A lone phenylalanine is the only helical residue in a site otherwise built from strands and loops on the CP-type G domain of RsgA, the small ribosomal subunit biogenesis GTPase of Limosilactobacillus reuteri. The design set against it is a 75-residue minibinder. All structures and binding effects here come from a predictive model, and none is measured at the bench.

Target sequence: RNQLVRPPVANVDMAVVVTSAKEPAFSANLLDRQLIALEAQDVTPLIYFSKTDLLTDDEYQQLLPTIEGYRKIGYQVYAAREPFDSDQLANLMEGLKGNIVTMMGQTGAGKSTLLNHLAPQLKLATGEISQALQRGRHTTRKVSLLDVNGALIADTPGFSSY

Starting binder: MRFVFEFPDGDRLEVEVINASPERVARVARRLARRFAKAFGAPIRLRVAPDEFNEESRKLFASILREEREEALRQ

The two are predicted to dock like this:
């Protein structure tokens, strides 16, 4: 419809792809599809492995080659054994600073939990963009941006698709 | 604070910025306006939401949108 006048990715610079290591089980196929879609939209992905503390030592060791593989390709990967390690969170925030950022991931992957650690004084709705009220021939879309230490974090992945 | 881009085809994008100063909100609006004006090649209206009336913020947003529109047309 409005392909010539509305670039779909102009709204975000980066996406934090929250990828659970367990519950739900890690899926490299899902992650790869997400990364491909973000690269096609010129959005820089950052990979954040959540729930690594639910893995046994053997399971975590089995995940390390995958983590290193994504790093060798050139992605920033946050996969500390302690998922909310303060150094890891600080490094993540430094990478996001000055950017418009969206959070992505499966339901249950821990997006809200990560956001609460990054901005503990604020609660964010993890809802989708509200359906715009139609008034004749136009629509209204809504997105919220939260300022966290100089990063603007969008409350919906749909913002990045417009 | 909320602001709205109105596109020539009548579509709207409402952006709410939470936990940010008016100056930070204005910078976000400028950044988005620059992206849209470049891709669109034409003026895009930026409005502060009616319930966010602050005369200083309105003037700041208006000047930023005018600057971005003019810069996009120079390309």
């Amino acid at each position: 419809r409005n392909q010539l006048v509305r670039p779909p990715v102009a709204n975000v610079d980066m996406a934090v792809v929250v990828t659970s290591a367990k519950e739900p089980a890690f899926s490299a196929n899902l992650l790869d599809r997400q990364l491909i879609a973000l690269e096609a939209q010129d959005v820089t992905p950052l990979i954040y492995f959540s729930k690594t503390d639910l893995l046994t030592d053997d399971e975590y060791q089995q995940l390390l080659p995958t983590i290193e593989g994504y790093r060798k390709i050139g992605y920033q990967v946050y996969a500390a054994r302690e998922p909310f390690d303060s150094d890891q969170l600080a490094n993540l925030m430094e990478g996001l600073k000055g950017n418009i950022v969206t959070m992505m991931g499966q339901t249950g992957a821990g997006k809200s939990t990560l956001l609460n650690h990054l901005a503990p004084q604020l609660k964010l709705a993890t809802g989708e963009i509200s359906q715009a009220l139609q008034r004749g021939r136009h629509t209204t879309r809504k997105v919220s941006l939260l300022d966290v230490n100089g990063a603007l974090i969008a409350d919906t992945p749909g913002f990045s698709s417009y | 604070m909320r602001f709205v881009f109105e596109f020539p085809d009548g579509d709207r994008l409402e952006v709410e910025v939470i936990n940010a100063s008016p100056e930070r909100v204005a910078r976000v609006a400028r950044r988005l306006a620059r992206r849209f004006a470049k891709a669109f090649g034409a003026p895009i209206r930026l409005r502060v939401a009616p319930d966010e009336f602050n005369e200083e913020s309105r003037k700041l947003f208006a000047s930023i949108l005018r600057e971005e529109r003019e810069e996009a047309l120079r390309q």

At the start, the binder's second strand pairs with the target backbone from Thr139 to Asp147, using Arg12, Glu14, Glu16 and Ile18. Its first helix lies against target Leu152, Ile100, Asp13 and Asn11. This design is the first baseline.

Trial 1, p.Phe40Val, is predicted to be neutral. Phe40 on the binder helix rests against target Val5, which the smaller valine hardly reaches, so that contact seems to matter little. Phe40 stays.

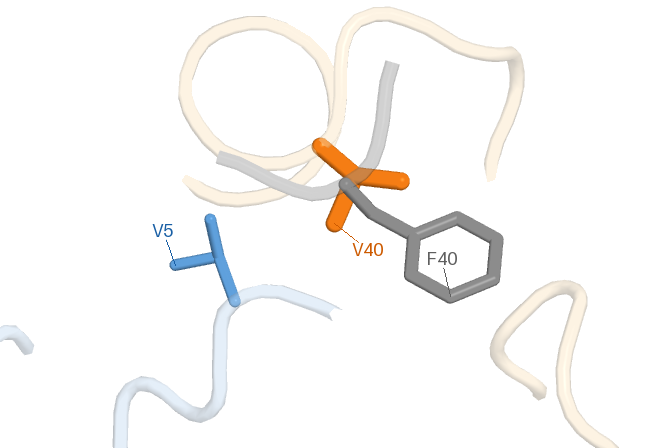
The p.Phe40Val replacement beside target Val5, with the old side chain gray, the new one orange and target residues blue. Here and below, any dashes link polar atoms that lie close in one sampled model; the description keeps to bonds found in a majority of the models.

Trial 2, p.Asp9Tyr, leaves computed binding about level. The binder loop trades a salt bridge with target Arg6 for packing against it, plus backbone-mediated hydrogen bonds with target Gln3, Arg6 and His138. Gains and losses may cancel, and the baseline stands.

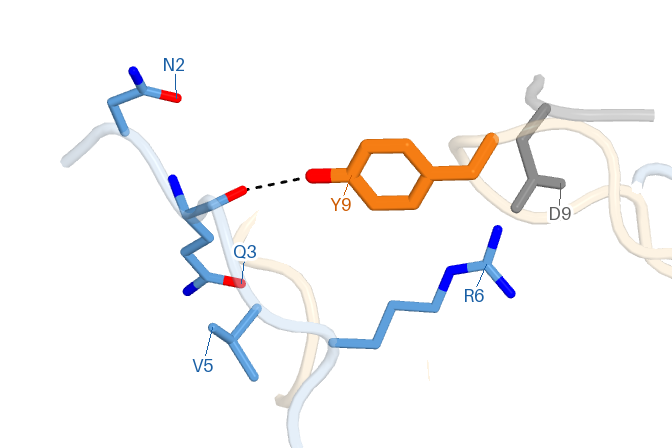
The p.Asp9Tyr replacement with target Asn2, Gln3, Val5 and Arg6.

Trial 3, p.Arg31Tyr, is expected neither to help nor to hurt. This helix position keeps touching target Ile100 but loses its salt bridge to Asp13 and its hydrogen bond to the Gly98 backbone. Arginine appears dispensable here, though the replacement is not adopted.

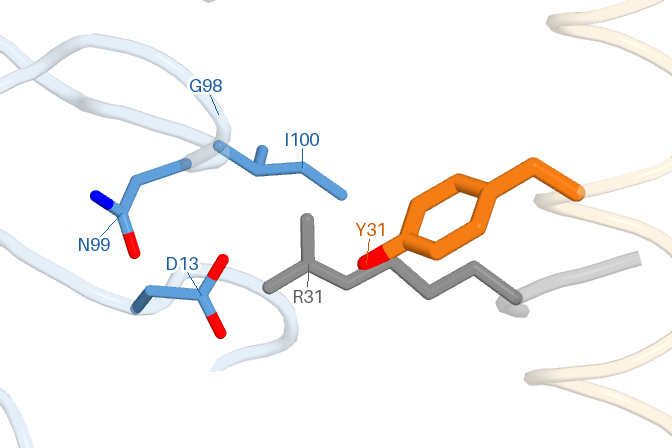
The p.Arg31Tyr replacement near target Asp13, Gly98 and Ile100.

Trial 4, p.Arg24Thr + p.Arg31Lys, is predicted to boost binding. On the binder helix, Thr24 still meets target Leu152 but gives up arginine's bonds to Asp147 and the Gly150 backbone. Binder Lys31 preserves the charge pairing with target Asp13 and the packing against Ile100. No new contact explains the gain, and neither replacement can be credited alone. Both enter the baseline.

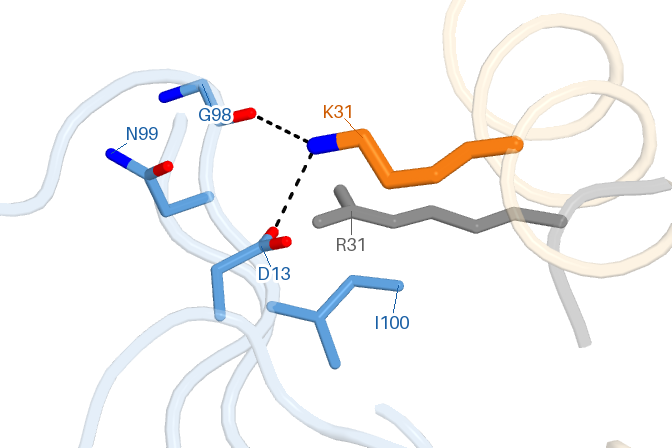
The p.Arg31Lys replacement near target Asp13, Gly98 and Ile100.

In trial 5, p.Glu16Asn + p.Phe40Tyr, computed binding goes up. Binder Asn16 removes a negative charge while keeping the strand's backbone bonds to target Val143 and Leu145. Binder Phe40 has no stable partner in this baseline, whereas Tyr40 lies against target Arg6 and Pro7. That packing is a plausible contributor, but the two effects are not separated. Both replacements are carried forward.

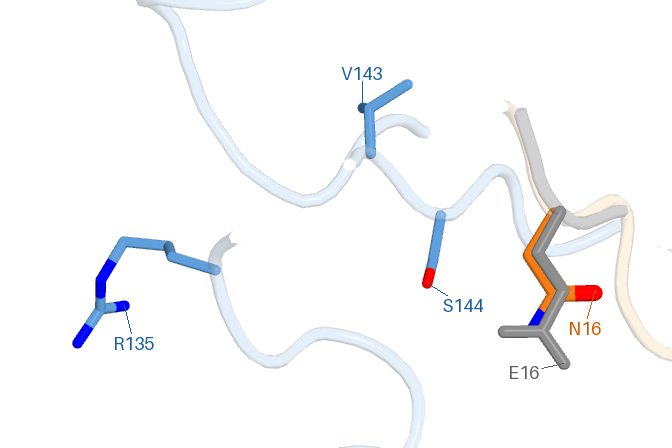
The p.Glu16Asn replacement with target Arg135, Val143 and Ser144.

Trial 6, p.Ile18Gln + p.Lys31Thr, makes little predicted difference and is set aside. Like isoleucine, binder Gln18 pairs with target Leu145 and Asp147 and touches Leu146, as suits a position that bonds through its backbone. The short binder Thr31 loses target Asp13 and only grazes Ile100, again suggesting that this salt bridge is optional.

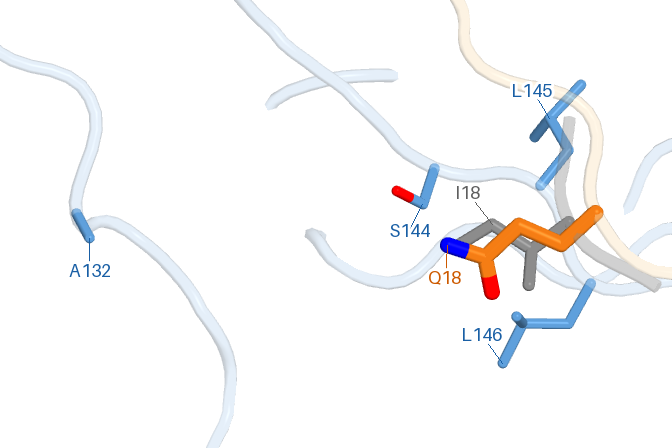
The p.Ile18Gln replacement with target Ala132, Ser144, Leu145 and Leu146.

Trial 7, p.Ile18Met + p.Ser21His, is predicted to be neutral. Binder Met18 reproduces the strand pairing and the contact with target Leu146, while loop position 21 makes no lasting contact with either side chain. The baseline is unchanged.

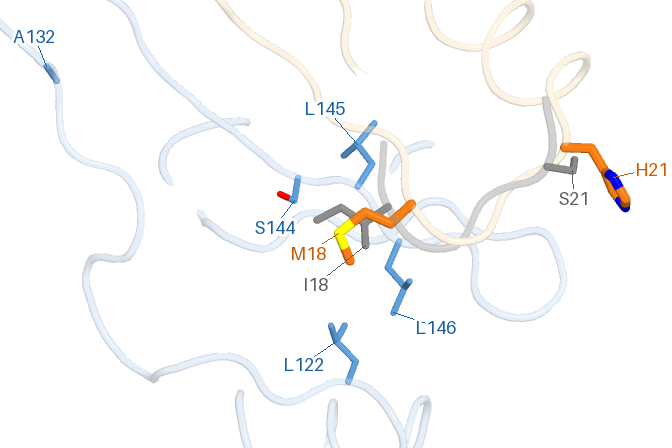
The p.Ile18Met + p.Ser21His pair with target Leu122, Leu145 and Leu146.

With trial 8, p.Phe36Tyr + p.Ala37Ser, computed binding holds steady. On the binder helix, Tyr36 stays against target Val9 and adds a hydrogen bond to Asn11, while position 37 remains out of contact. Elsewhere the helix loses some packing against target Leu152, Ile100 and Val9, possibly offsetting the new bond. The pair is not kept.

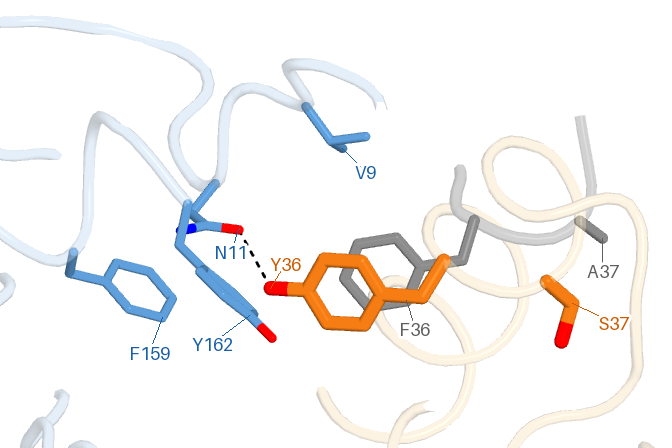
The p.Phe36Tyr + p.Ala37Ser pair with target Val9, Asn11, Phe159 and Tyr162.

Trial 9, p.Asp9Gln + p.Glu14Phe, is predicted to diminish binding. Binder Gln9 loses the salt bridge to target Arg6 and gains a backbone hydrogen bond to His138. Binder Phe14 keeps the strand paired and adds contact with target Thr140, but puts a nonpolar ring where an acid lay against Lys142. Removing negative charge beside these basic residues may be the cost. Both replacements are dropped.

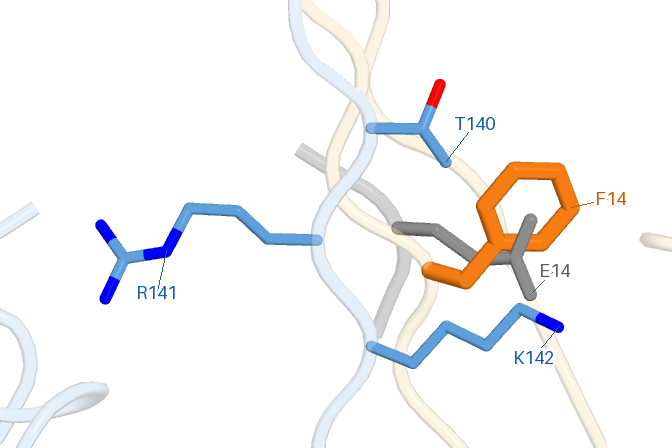
The p.Glu14Phe replacement with target Thr140, Arg141 and Lys142.

Trial 10, p.Thr24Ile, is expected to hurt. The side chain shifts from target Leu152 to Asp147, a likely poor partner for a hydrophobic group. Further along the helix, binder Arg35, Phe36 and Ala39 lose touch with target Val9, which may mean the helix sits differently. Thr24 remains.

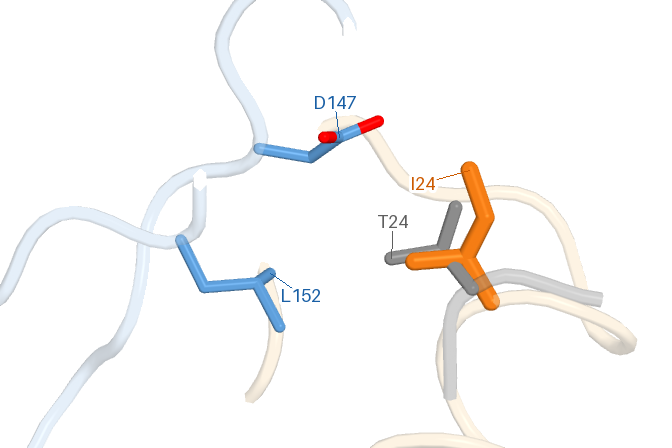
The p.Thr24Ile replacement with target Asp147 and Leu152.

Trial 11, p.Phe36Tyr, is predicted to be slightly beneficial. The ring keeps its contacts with target Val9 and Asn11 and now reaches Tyr162, and the tyrosine hydrogen-bonds to Asn11. An aromatic with a polar tip seems to suit this mixed surface. Trial 8 uses the same baseline, so p.Ala37Ser may mask the small gain there. Tyr36 joins the baseline.

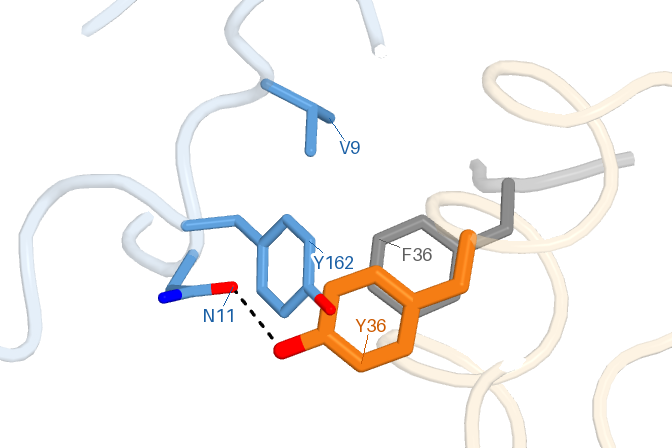
The p.Phe36Tyr replacement with target Val9, Asn11 and Tyr162.

Trial 12, p.Asp9Gln, has no clear effect on computed binding and is not retained. The binder loop exchanges its bonds to target Arg6 and His138 for packing against Leu4. This tolerance points to p.Glu14Phe as the likelier problem in trial 9, although the baselines differ slightly.

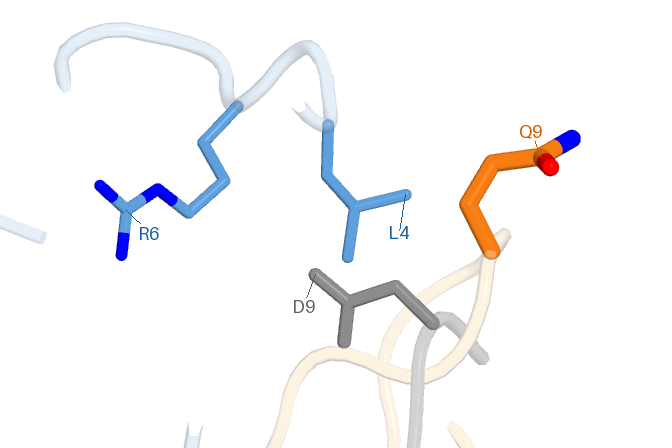
The p.Asp9Gln replacement with target Leu4 and Arg6.

In trial 13, p.Gly10Tyr + p.Val15Tyr, the design is predicted to bind more weakly. Binder Tyr10 settles against target His138, and binder Tyr15 keeps target Val143 and Leu145 while bonding to the Val9 backbone. However, binder Arg12 loses its backbone pairing with target Thr139, and the helix loses some packing against target Asn11 and Val9. The added bulk may disturb both strand and helix, though neither replacement is isolated. Both are discarded.

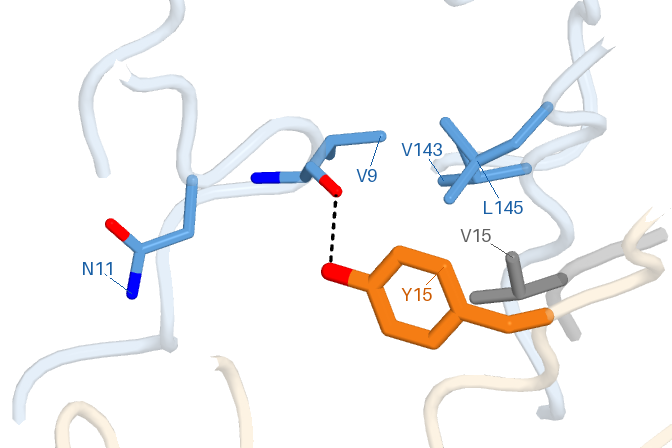
The p.Val15Tyr replacement with target Val9, Asn11, Val143 and Leu145.

Trial 14, p.Val17Ile + p.Ile18Val, is predicted to be slightly deleterious. Binder Ile17 makes fuller contact with target Leu145, and binder Val18 preserves that position's interactions. Neighboring binder Asn19 loses its hydrogen bond to the target Asp147 backbone, which might account for the dip. The baseline holds.

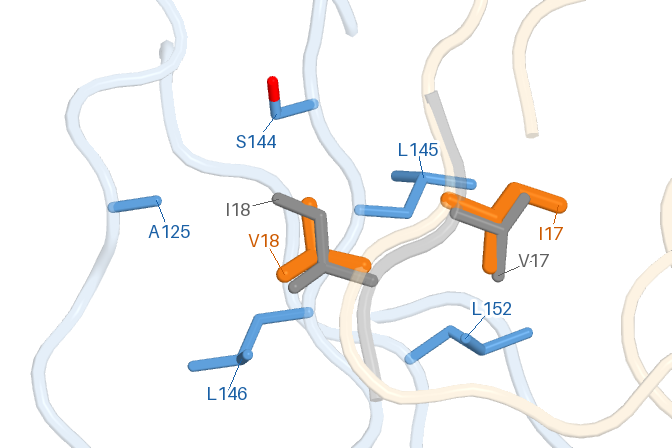
The p.Val17Ile + p.Ile18Val pair with target Leu145, Leu146 and Leu152.

Trial 15, p.Asp9Tyr, leaves predicted binding much as it is. In this baseline, the binder's tyrosine leans on target Val5 in place of aspartate's bonds to Arg6 and His138. As in trial 2, the loop seems able to swap partners at little cost. Asp9 stays.

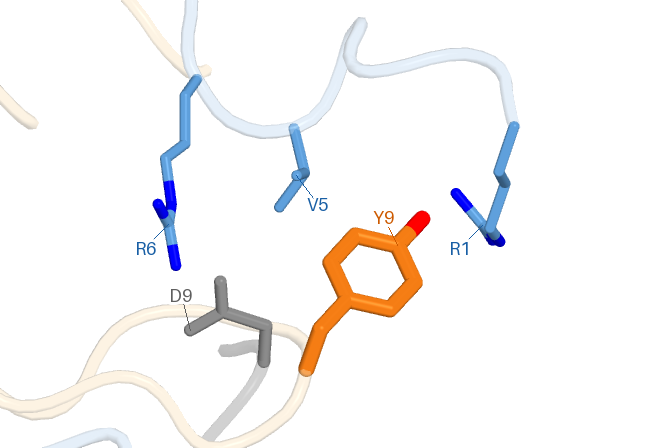
The p.Asp9Tyr replacement with target Arg1, Val5 and Arg6.

The best design overall comes from trial 11 and carries p.Glu16Asn + p.Arg24Thr + p.Arg31Lys + p.Phe36Tyr + p.Phe40Tyr. It is predicted to bind far more tightly than the start, with moderate confidence in the modelled interface.

Final binder: MRFVFEFPDGDRLEVNVINASPETVARVARKLARRYAKAYGAPIRLRVAPDEFNEESRKLFASILREEREEALRQ

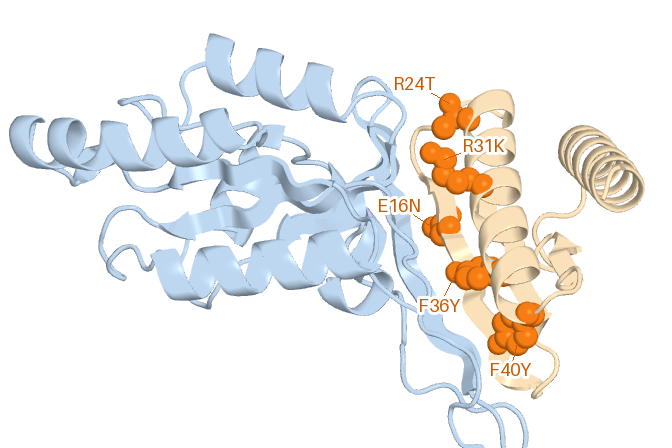
The whole final complex, with the target pale blue, the binder pale orange and side chains that differ from the start as orange spheres.

For this target, the predictions favor a strand paired with target Thr139 to Asp147 through the backbone of binder positions 12, 14, 16 and 18. The preferred strand has glutamate at 14 beside target Lys142, a compact valine at 15 against Val143 and Leu145, and asparagine at 16. Position 18 appears to accept glutamine or methionine, and loop position 9 tolerates aspartate, glutamine or tyrosine.

On the binder helix, they favor threonine at 24 and valine at 28 against target Leu152, leucine at 32 against Ile100 and Phe159, and basic residues at 31 and 35 near Asp13, though the charge at 31 seems optional. Tyrosines at 36 and 40 offer both packing and hydrogen bonds to target Asn11 and Arg6, respectively. Of the retained replacements, only p.Phe36Tyr is tested alone.

The predictions argue against isoleucine at 24, paired tyrosines at 10 and 15, probably phenylalanine at 14 and, mildly, swapping the residues at 17 and 18. Extra side-chain contacts seem a poor bargain when they cost backbone pairing or unseat the helix.